Fitting an antibody to glycine cleavage system H protein

A glutamine on a short helix stood out in this site on glycine cleavage system H protein from Saccharomycetales. The starting antibody Fv gathered its first and second heavy-chain loops, CDR-H1 and CDR-H2, around that residue, amid a surface rich in isoleucines and acidic side chains. All structures here were computed rather than measured, so every effect on binding is a prediction.

Target sequence: MFTRSFFKLTTSTTTTTIPKNRINFINLIRLQSTFKLNNNSIVSNYSKSPILKFTNEHEWISIHPDGTGFIGITNYASDALGDATFIELPIQQIGEEIKNGETISSVESVKSASDIYSPVDGKIIEVNEKLDDSPDLINSDPMGDGWIVKIKIDNNDPTLNDLMDVDSYKTFVENSDH

Starting antibody: VH: EVQLVESGGGLVQPKGSLKLSCAASGFTFINYAMNWVRQAPGKGLEWVARIDNKRRSYVTYYADSVKDRFTISRDDSQSMLYLQMNNLKTEDTAMYYCVRGYKFYWGQGTSVTVSS VL: DIQMTQSPASLSASVGETVTITCRASGNIEGFLAWFQQKQGKSPQLLVYNADTLEDGVPSRFSGSGSGTQYSLKINSLQPEDFGSYYCQHLQGKSYTFGGGTKLEIK

This is the structural model for those sequences.
């Protein structure tokens, strides 16, 4: 319910004031990076063989061979949210088990707020403390240094195959913009 | 950087009361549990009390040695942590540290002496 | 409640030696353990968290290791500034339990 309201609200908010004939150079730049990890980030450099998966709530998870997952929100969700001013980090949940679909964090902007849900079952092992002072990393590098949570997972969990790969997420986003 | 500055310590007689304060900066205070830890002269570290963050409903925890005499509280709007100490005993004499939960960054401490 | 047993309680060593301090938990703490250094008259300072992760600015001669119930802090090539007290701490749970401490003294 909250996530549905978030996207409907942010979509309605973002459609105002855009000139109909203007070339949007910001959108052209973002097309190349919307669905990929930032290659110069801690997340991309954590291992050589990350597996990137997505949810229909616009979370991403980067899964690494040692069972570490990094979680954040996509460029699409970041754009819909607007400029982040505050993030609730799950500091006290570090060391605790969390279930797929449970709230791990929430992000606020001047426009709206959004809950962020875990894409997987696992154990929270670390949070991105840089977001305490620099919540704008959610906007400037959402799929890189704007990561939110590290989680320890079972790489052999068959439910990981229920998450969208990049191509499925692209299709999901394109159908949603209709 | 994380900074924690304690104040309010001093000399007090047994059965007296004292309130300690801790001013926090350099991190988003509302996200963290906060603690008081004490160290009697020449002794080890003893955890005293914890207060959880807002997401965990500000639940409080106390060491058995201080339960019912000490009250931990916080003011998130001011980034302040407090310890109300009542019915003080000589064994409460210690340096009291404000300690951030997670990674456990420490203040410099405030000294409490309880002497008859 | 998890009890932390730290050993040795005191240790004498010379500059340049390598020393190891151990901490045993009464139950599995899953690597959620920190090590602190306290110099005389100062507050404790974080050295290592999550058993083996070195805090920023801590010299690489410090290292932590362990899993389950057994953990250690190793200090290679002791320097004069390394003498003081060392404490381990369990990083999760309702109460935060410290080891009894190890006083590291110059021989």
């Amino acid at each position: 319910m909250f996530t549905r309201s978030f996207f409907k609200l942010t979509t309605s908010t973002t459609t105002t004031t855009i000139p109909k004939n203007r070339i949007n150079f910001i959108n052209l730049i973002r097309l190349q990076s919307t669905f990929k990890l930032n290659n110069n980030s801690i997340v991309s450099n954590y291992s050589k063989s990350p597996i990137l998966k997505f949810t229909n709530e616009h979370e991403w998870i980067s899964i690494h061979p040692d069972g570490t997952g990094f979680i954040g929100i996509t460029n699409y969700a970041s754009d819909a949210l607007g400029d982040a001013t505050f993030i609730e980090l799950p500091i006290q949940q570090i060391g605790e088990e969390i279930k797929n679909g449970e709230t791990i964090s929430s992000v606020e902007s001047v426009k709206s707020a959004s809950d962020i849900y875990s894409p997987v079952d696992g154990k929270i092992i670390e949070v991105n403390e840089k977001l305490d002072d620099s919540p704008d990393l959610i906007n400037s590098d959402p799929m890189g240094d704007g990561w939110i949570v590290k989680i320890k997972i079972d790489n052999n969990d068959p439910t990981l195959n229920d998450l969208m790969d990049v191509d499925s997420y692209k299709t999901f986003v394109e159908n949603s913009d209709h | 950087e994380v900074q924690l500055v304690e104040s309010g310590g001093g000399l007090v007689q047994p059965k007296g009361s004292l309130k300690l304060s801790c001013a926090a900066s350099g991190f988003t205070f509302i996200n963290y549990a906060m603690n008081w830890v004490r160290q009697a002269p020449g002794k080890g570290l003893e955890w005293v009390a914890r207060i959880d963050n807002k997401r965990r409903s500000y639940v409080t925890y106390y060491a058995d040695s201080v339960k019912d005499r000490f009250t931990i509280s916080r003011d998130d709007s001011q980034s302040m942590l407090y310890l109300q100490m009542n019915n003080l005993k000589t064994e409460d004499t210690a340096m009291y540290y404000c300690v951030r939960g997670y990674k456990f960054y420490w203040g410099q401490g405030t000294s409490v002496t309880v002497s008859s | 409640d998890i009890q932390m047993t730290q050993s040795p309680a005191s240790l004498s060593a010379s500059v340049g030696e390598t020393v190891t301090i151990t901490c045993r938990a009464s139950g599995n703490i899953e690597g959620f353990l920190a090590w602190f250094q306290q110099k005389q008259g100062k507050s404790p300072q974080l050295l290592v968290y999550n058993a083996d992760t070195l805090e920023d600015g801590v010299p690489s001669r410090f290292s932590g290791s362990g899993s389950g119930t057994q953990y250690s802090l190793k200090i290679n090539s002791l320097q004069p500034e390394d003498f003081g007290s060392y404490y381990c701490q369990h990083l999760q749970g309702k109460s935060y339990t410290f080891g009894g401490g190890t006083k590291l003294e110059i021989k």

That glutamine was Gln92. Numbering is sequential along each chain, and residues without a heavy-chain or light-chain label belong to the target. Each trial modified the incumbent, the best design so far, and was compared with it.

Trial 1 combined heavy-chain D52K and N53S, at residues hydrogen-bonded to Gln92, with light-chain E30M, at a salt bridge to Lys123. Predicted affinity was far lower. No reliable pose emerged, though losing the bridge and reversing a charge beside Gln92 were plausible costs.

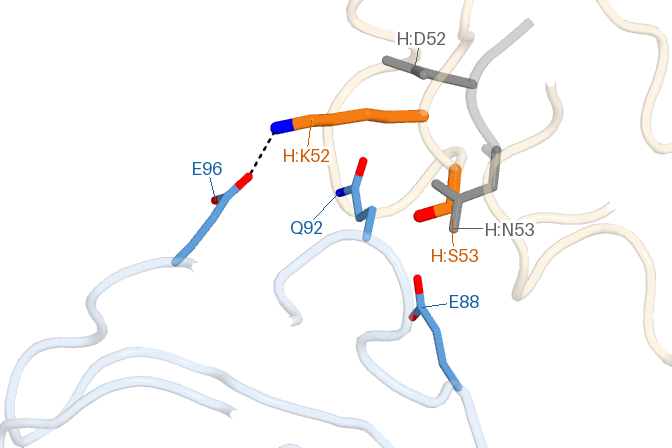
Heavy-chain D52K and N53S near Glu88, Gln92 and Glu96, with old side chains gray, new ones orange and target residues blue. In every panel, a dashed line is a polar contact in that particular model; some don't hold up in repeat predictions, and the text doesn't count them.

Trial 2 made heavy-chain I30S, N31R and K103R, whose original residues met Phe86, the Ile87 backbone and Glu129, respectively. It added light-chain E55A, where there was no steady contact. The set was predicted to destabilize the complex greatly, and the structure was too uncertain to say why.

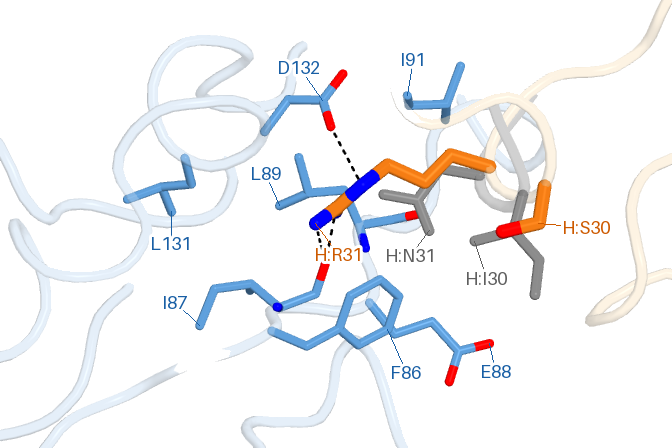
Heavy-chain N31R and I30S near Phe86, Ile87 and Asp132.

In trial 3, heavy-chain N31A, A33I and R56G replaced the asparagine bonded to Ile87, the alanine against Gln92 and an arginine spanning Gln92 and Glu96. These changes were predicted to diminish binding sharply. The new contacts were unresolved, but isoleucine may have crowded Gln92, and glycine cannot form a salt bridge.

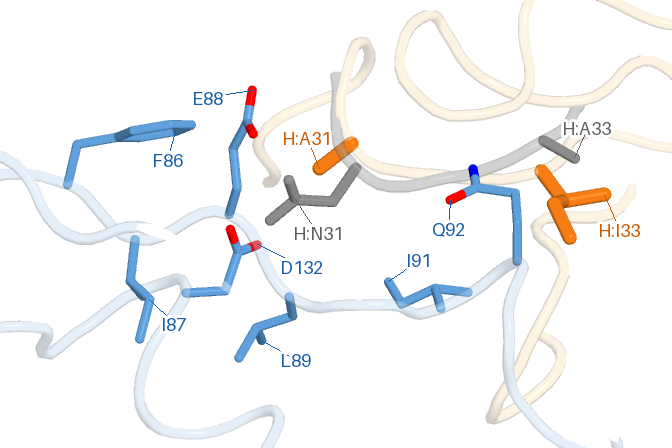
Heavy-chain N31A and A33I near Ile87, Ile91 and Gln92.

Trial 4 tried heavy-chain N31R, Y32T and D52T. The asparagine had bonded to Ile87, the tyrosine had rested on Ile91 and Asp132, and the aspartate had held Gln92. Predicted affinity was much lower, with no dependable pose. Perhaps threonine was too small to replace the ring.

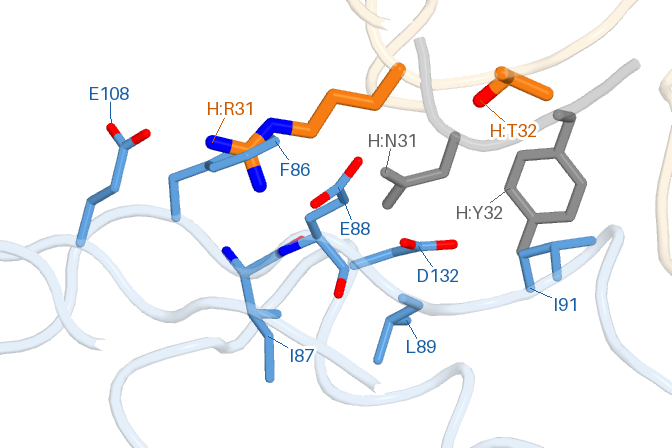
Heavy-chain N31R and Y32T, overlaid on the earlier pose, near Ile87, Ile91 and Asp132.

Trial 5 made heavy-chain Y32L and Y102W, at tyrosines lying against Ile91, plus heavy-chain R50A and light-chain Y49H, at residues grazing Gln92 and Glu126. Together they were predicted to destabilize the complex severely. Reshaping the aromatic cover over Ile91 may have hurt, although the antibody could not be placed reliably.

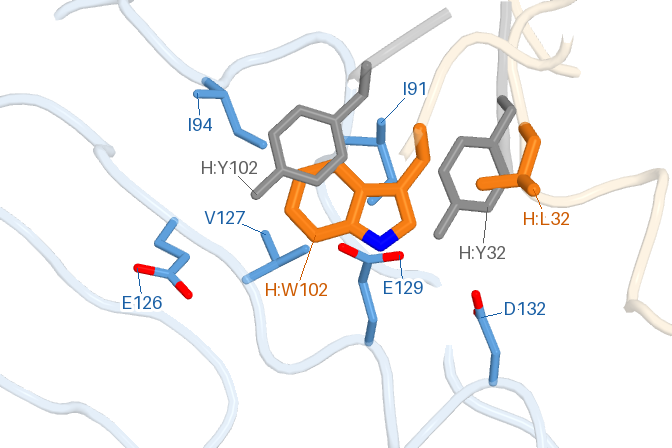
Heavy-chain Y102W and Y32L, overlaid on the earlier pose, near Ile91, Ile94 and Glu129.

Trial 6 brought heavy-chain T28H, I30R and N31Q with light-chain N50Y. In CDR-H1, the threonine had touched Phe86 and Asp132, the isoleucine Phe86, and the asparagine Ile87. The light-chain asparagine had only brushed Ile125. The combination was predicted to boost binding and became the incumbent.

Heavy-chain His28 and Arg30 preserved the earlier contacts. Heavy-chain Gln31 kept the Ile87 bond, lay against Phe86 and added hydrogen bonds to Asp132 and the Leu89 backbone. Light-chain Tyr50 covered Ile125, while heavy-chain Tyr102 gained packing against Val127. Glutamine's longer reach and tyrosine's broad face probably helped, but neither was tested alone.

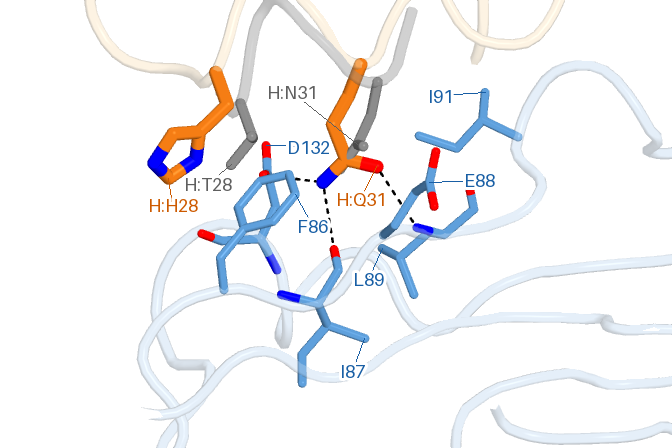
Heavy-chain N31Q and T28H near Phe86, Ile87, Leu89 and Asp132.

Trial 7 joined heavy-chain H28P, at the contact with Phe86 and Asp132, to light-chain E30A and Y50E, at the partners of Lys123 and Ile125. Predicted affinity was far lower. No convincing pose resulted, but proline lacks histidine's hydrogen-bonding groups, and glutamate seemed a poor neighbor for isoleucine.

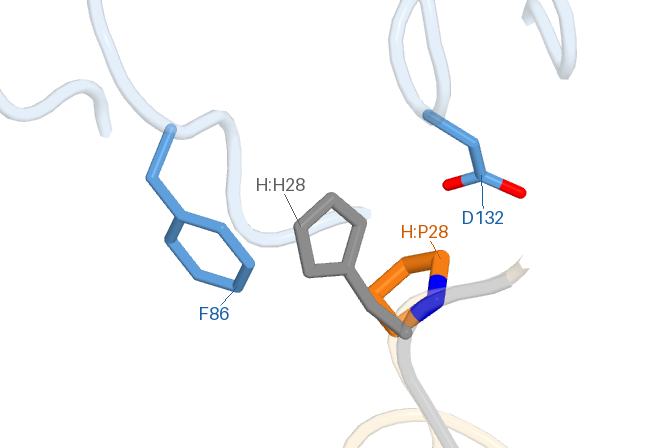
Heavy-chain H28P beside Phe86 and Asp132.

Trial 8 paired heavy-chain Y32R, at the ring on Ile91 and Asp132, with heavy-chain R56K, at the arginine holding Gln92 and Glu96. The pair was predicted to diminish binding greatly. Heavy-chain Arg32 still touched Ile91 and formed a salt bridge with Asp132. Heavy-chain Lys56 kept the Glu96 bridge but lost the hydrogen bond to the Gln92 backbone. Charge pairing apparently could not make up for the ring, that bond, or both.

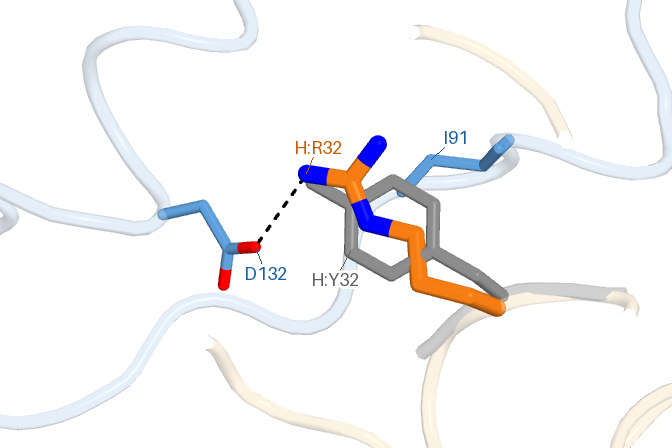
Heavy-chain Y32R beside Ile91 and Asp132.

Trial 9 made heavy-chain N53K and R55K. The asparagine had met Gln92, while the arginine had linked Glu88, Gln93 and the Thr103 backbone. Predicted affinity was much lower, and the pose was uncertain. Since another lysine at heavy-chain position 55's arginine site preserved its charge, charge there was apparently not enough to rescue the pair.

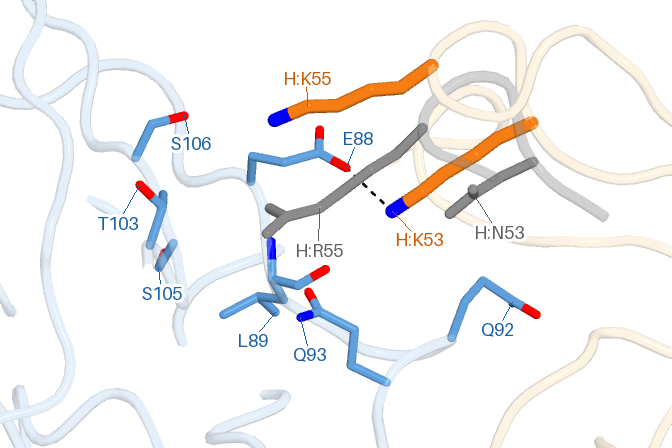
Heavy-chain R55K and N53K near Glu88, Gln92, Gln93 and Thr103.

Trial 10 changed partners of Gln92 and Glu88 through heavy-chain D52T, N53D and R55I, while light-chain F32L replaced a ring on Ile94, Gly95 and Lys123. This was predicted to destabilize the complex strongly. Without a trustworthy structure, the cause stayed open.

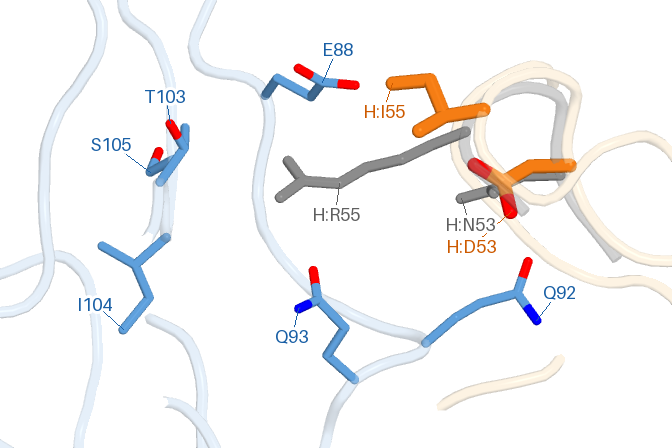
Heavy-chain R55I and N53D, overlaid on the earlier pose, near Glu88, Gln92 and Gln93.

Trial 11 combined heavy-chain F27V, N53Y and Y102N with light-chain F32I. The first two positions had grazed Asp132 and held Gln92, respectively, and the last two had set rings against Ile94. Predicted affinity fell steeply. The new contacts were unclear, though uncovering Ile94 may have contributed.

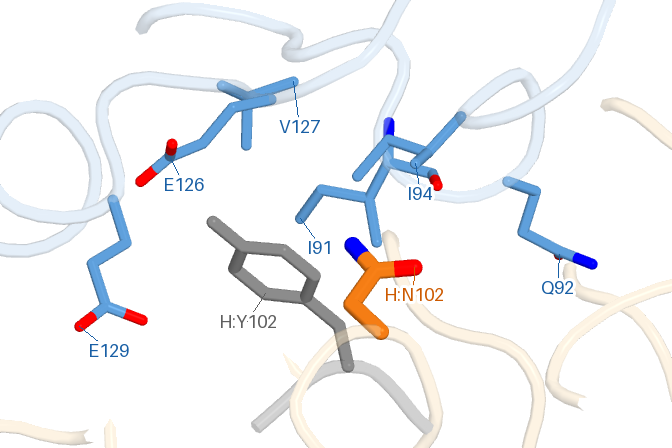
Heavy-chain Y102N, overlaid on the earlier pose, near Ile91, Ile94 and Val127.

In trial 12, heavy-chain G26I, Q31H and Y32L replaced a glycine skimming Asp133, the glutamine bonded to Ile87, Leu89 and Asp132, and the ring on Ile91. They were predicted to diminish binding sharply. No pose was reliable, but histidine may have been unable to reproduce glutamine's network.

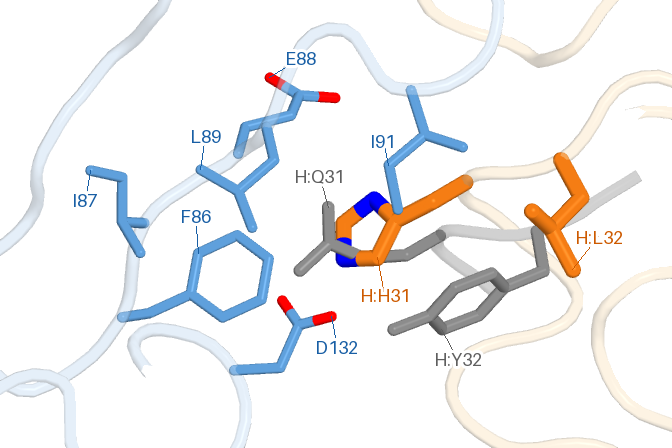
Heavy-chain Q31H and Y32L near Ile87, Leu89, Ile91 and Asp132.

Trial 13 made light-chain Y49F, in the framework, and light-chain L91Y, in CDR-L3. Neither original residue had a steady target contact. The pair was predicted to stabilize the complex and was carried forward. Light-chain Phe49 settled against Glu126, light-chain Tyr91 brushed Ile94, and light-chain Phe32 reached Ile125. Heavy-chain Tyr102 traded packing on Glu129 for Glu126, while heavy-chain Ala33 loosened from Gln92. A closer fit along the strand bearing Ile125 and Glu126 may explain the gain.

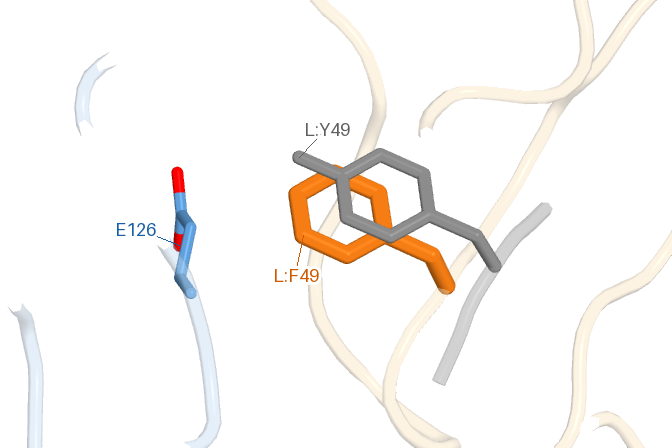
Light-chain Y49F beside Glu126.

Trial 14 tried heavy-chain H28K, D52Y and R55L, at residues bonded to Asp132, Gln92 and Glu88, with light-chain F49Y beside Glu126. Predicted affinity was lower. Heavy-chain Tyr52 and light-chain Tyr49 gained hydrogen bonds to Glu96 and Glu126, respectively. However, heavy-chain Lys28 lost the Phe86 contact and the Asp132 hydrogen bonds, and the Glu88 bridge and some bonds to Gln92 vanished. Those losses probably outweighed the gains.

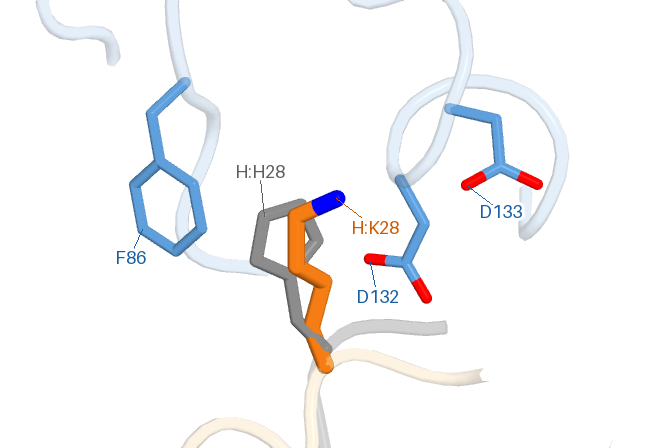
Heavy-chain H28K near Phe86, Asp132 and Asp133.

Trial 15 made heavy-chain R55Q and Y105M, at a salt bridge to Glu88 and a hydrogen bond to Glu129. Predicted affinity was essentially unchanged, so the incumbent stayed. Heavy-chain Gln55 only skimmed Glu88 and heavy-chain Met105 had no steady partner, while heavy-chain Ala33 regained its packing on Gln92. The lost polar contacts may have been worth little, as often happens when water competes for them.

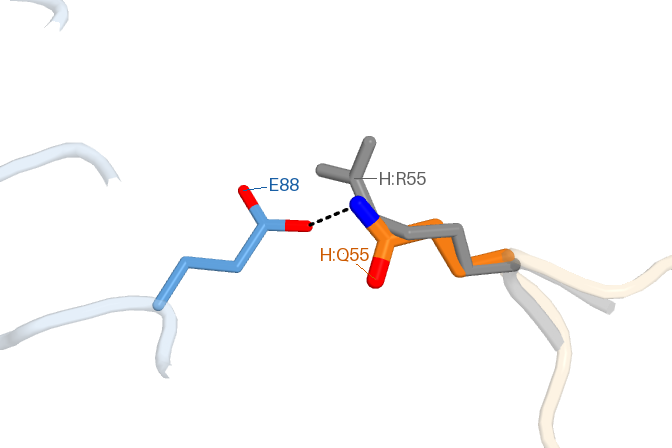
Heavy-chain R55Q beside Glu88.

Trial 16 introduced heavy-chain Y32F, A33G and D52E. The tyrosine had touched Ile91 and hydrogen-bonded to Asp132, the alanine had grazed Gln92, and the aspartate had hydrogen-bonded to Gln92. Predicted affinity was higher, making this the incumbent.

Heavy-chain Phe32 and Glu52 kept their packing but gave up those hydrogen bonds. The backbone of heavy-chain Gly33 now bonded to Gln92, and heavy-chain Arg55 regained a bond to Gln93. Removing alanine's methyl group may have let Gln92 approach the main chain, although the three changes were only assessed together.

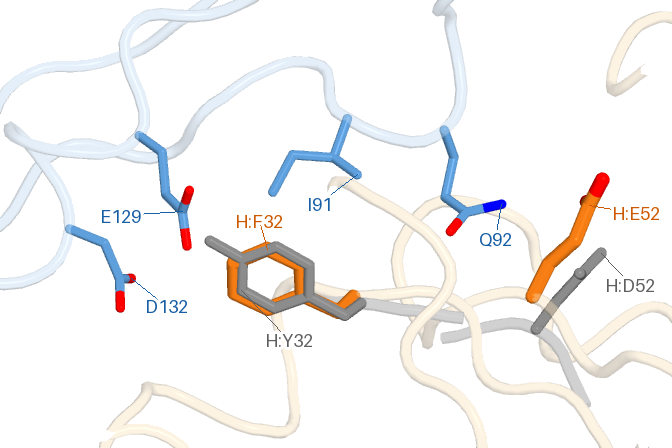
Heavy-chain Y32F and D52E near Ile91, Gln92 and Asp132.

Trial 17 combined heavy-chain F32P, at the ring on Ile91 and Asp132, with light-chain E30I and Y50D, at the partners of Lys123 and Ile125. The set was predicted to destabilize the complex greatly. Its pose was unresolved, but losing two rings and a salt bridge was a likely cause.

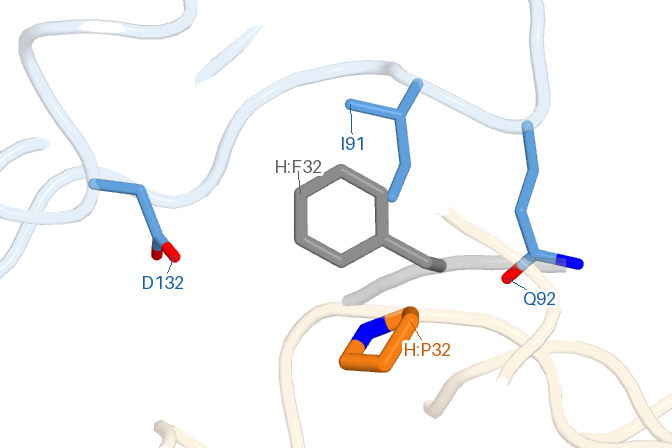
Heavy-chain F32P near Ile91, Gln92 and Asp132.

The best design came from trial 16, with a confidently modeled interface and far higher predicted affinity than the start. It carried heavy-chain T28H, I30R, N31Q, Y32F, A33G and D52E, plus light-chain Y49F, N50Y and L91Y.

Final antibody: VH: EVQLVESGGGLVQPKGSLKLSCAASGFHFRQFGMNWVRQAPGKGLEWVARIENKRRSYVTYYADSVKDRFTISRDDSQSMLYLQMNNLKTEDTAMYYCVRGYKFYWGQGTSVTVSS VL: DIQMTQSPASLSASVGETVTITCRASGNIEGFLAWFQQKQGKSPQLLVFYADTLEDGVPSRFSGSGSGTQYSLKINSLQPEDFGSYYCQHYQGKSYTFGGGTKLEIK

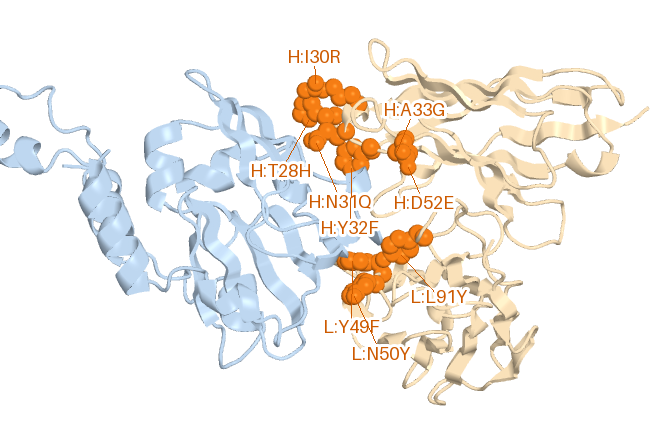
The final complex, with the target pale blue, the antibody pale orange and side chains that differ from the start as orange spheres.

For this target, the predictions favored side chains that both pack and hydrogen-bond around Phe86 and Asp132, as heavy-chain His28 and Gln31 did. Around Gln92, they favored a compact heavy-chain Gly33 alongside heavy-chain Glu52, Asn53 and Arg56. Aromatic rings suited the isoleucines: heavy-chain Phe32 and Tyr102 and light-chain Phe32 and Tyr50 together covered Ile91, Ile94 and Ile125, with light-chain Phe49 next door on Glu126. Salt bridges persisted from heavy-chain Arg56 to Glu96, heavy-chain Arg100 to Glu129 and light-chain Glu30 to Lys123, whereas the bridge to Glu88 looked dispensable.

Because changes always came in groups, the cautions are tentative. The predictions argued against non-aromatic replacements for the rings on the isoleucines, proline at CDR-H1 contacts, lysine around Gln92 and removal of the acid facing Lys123.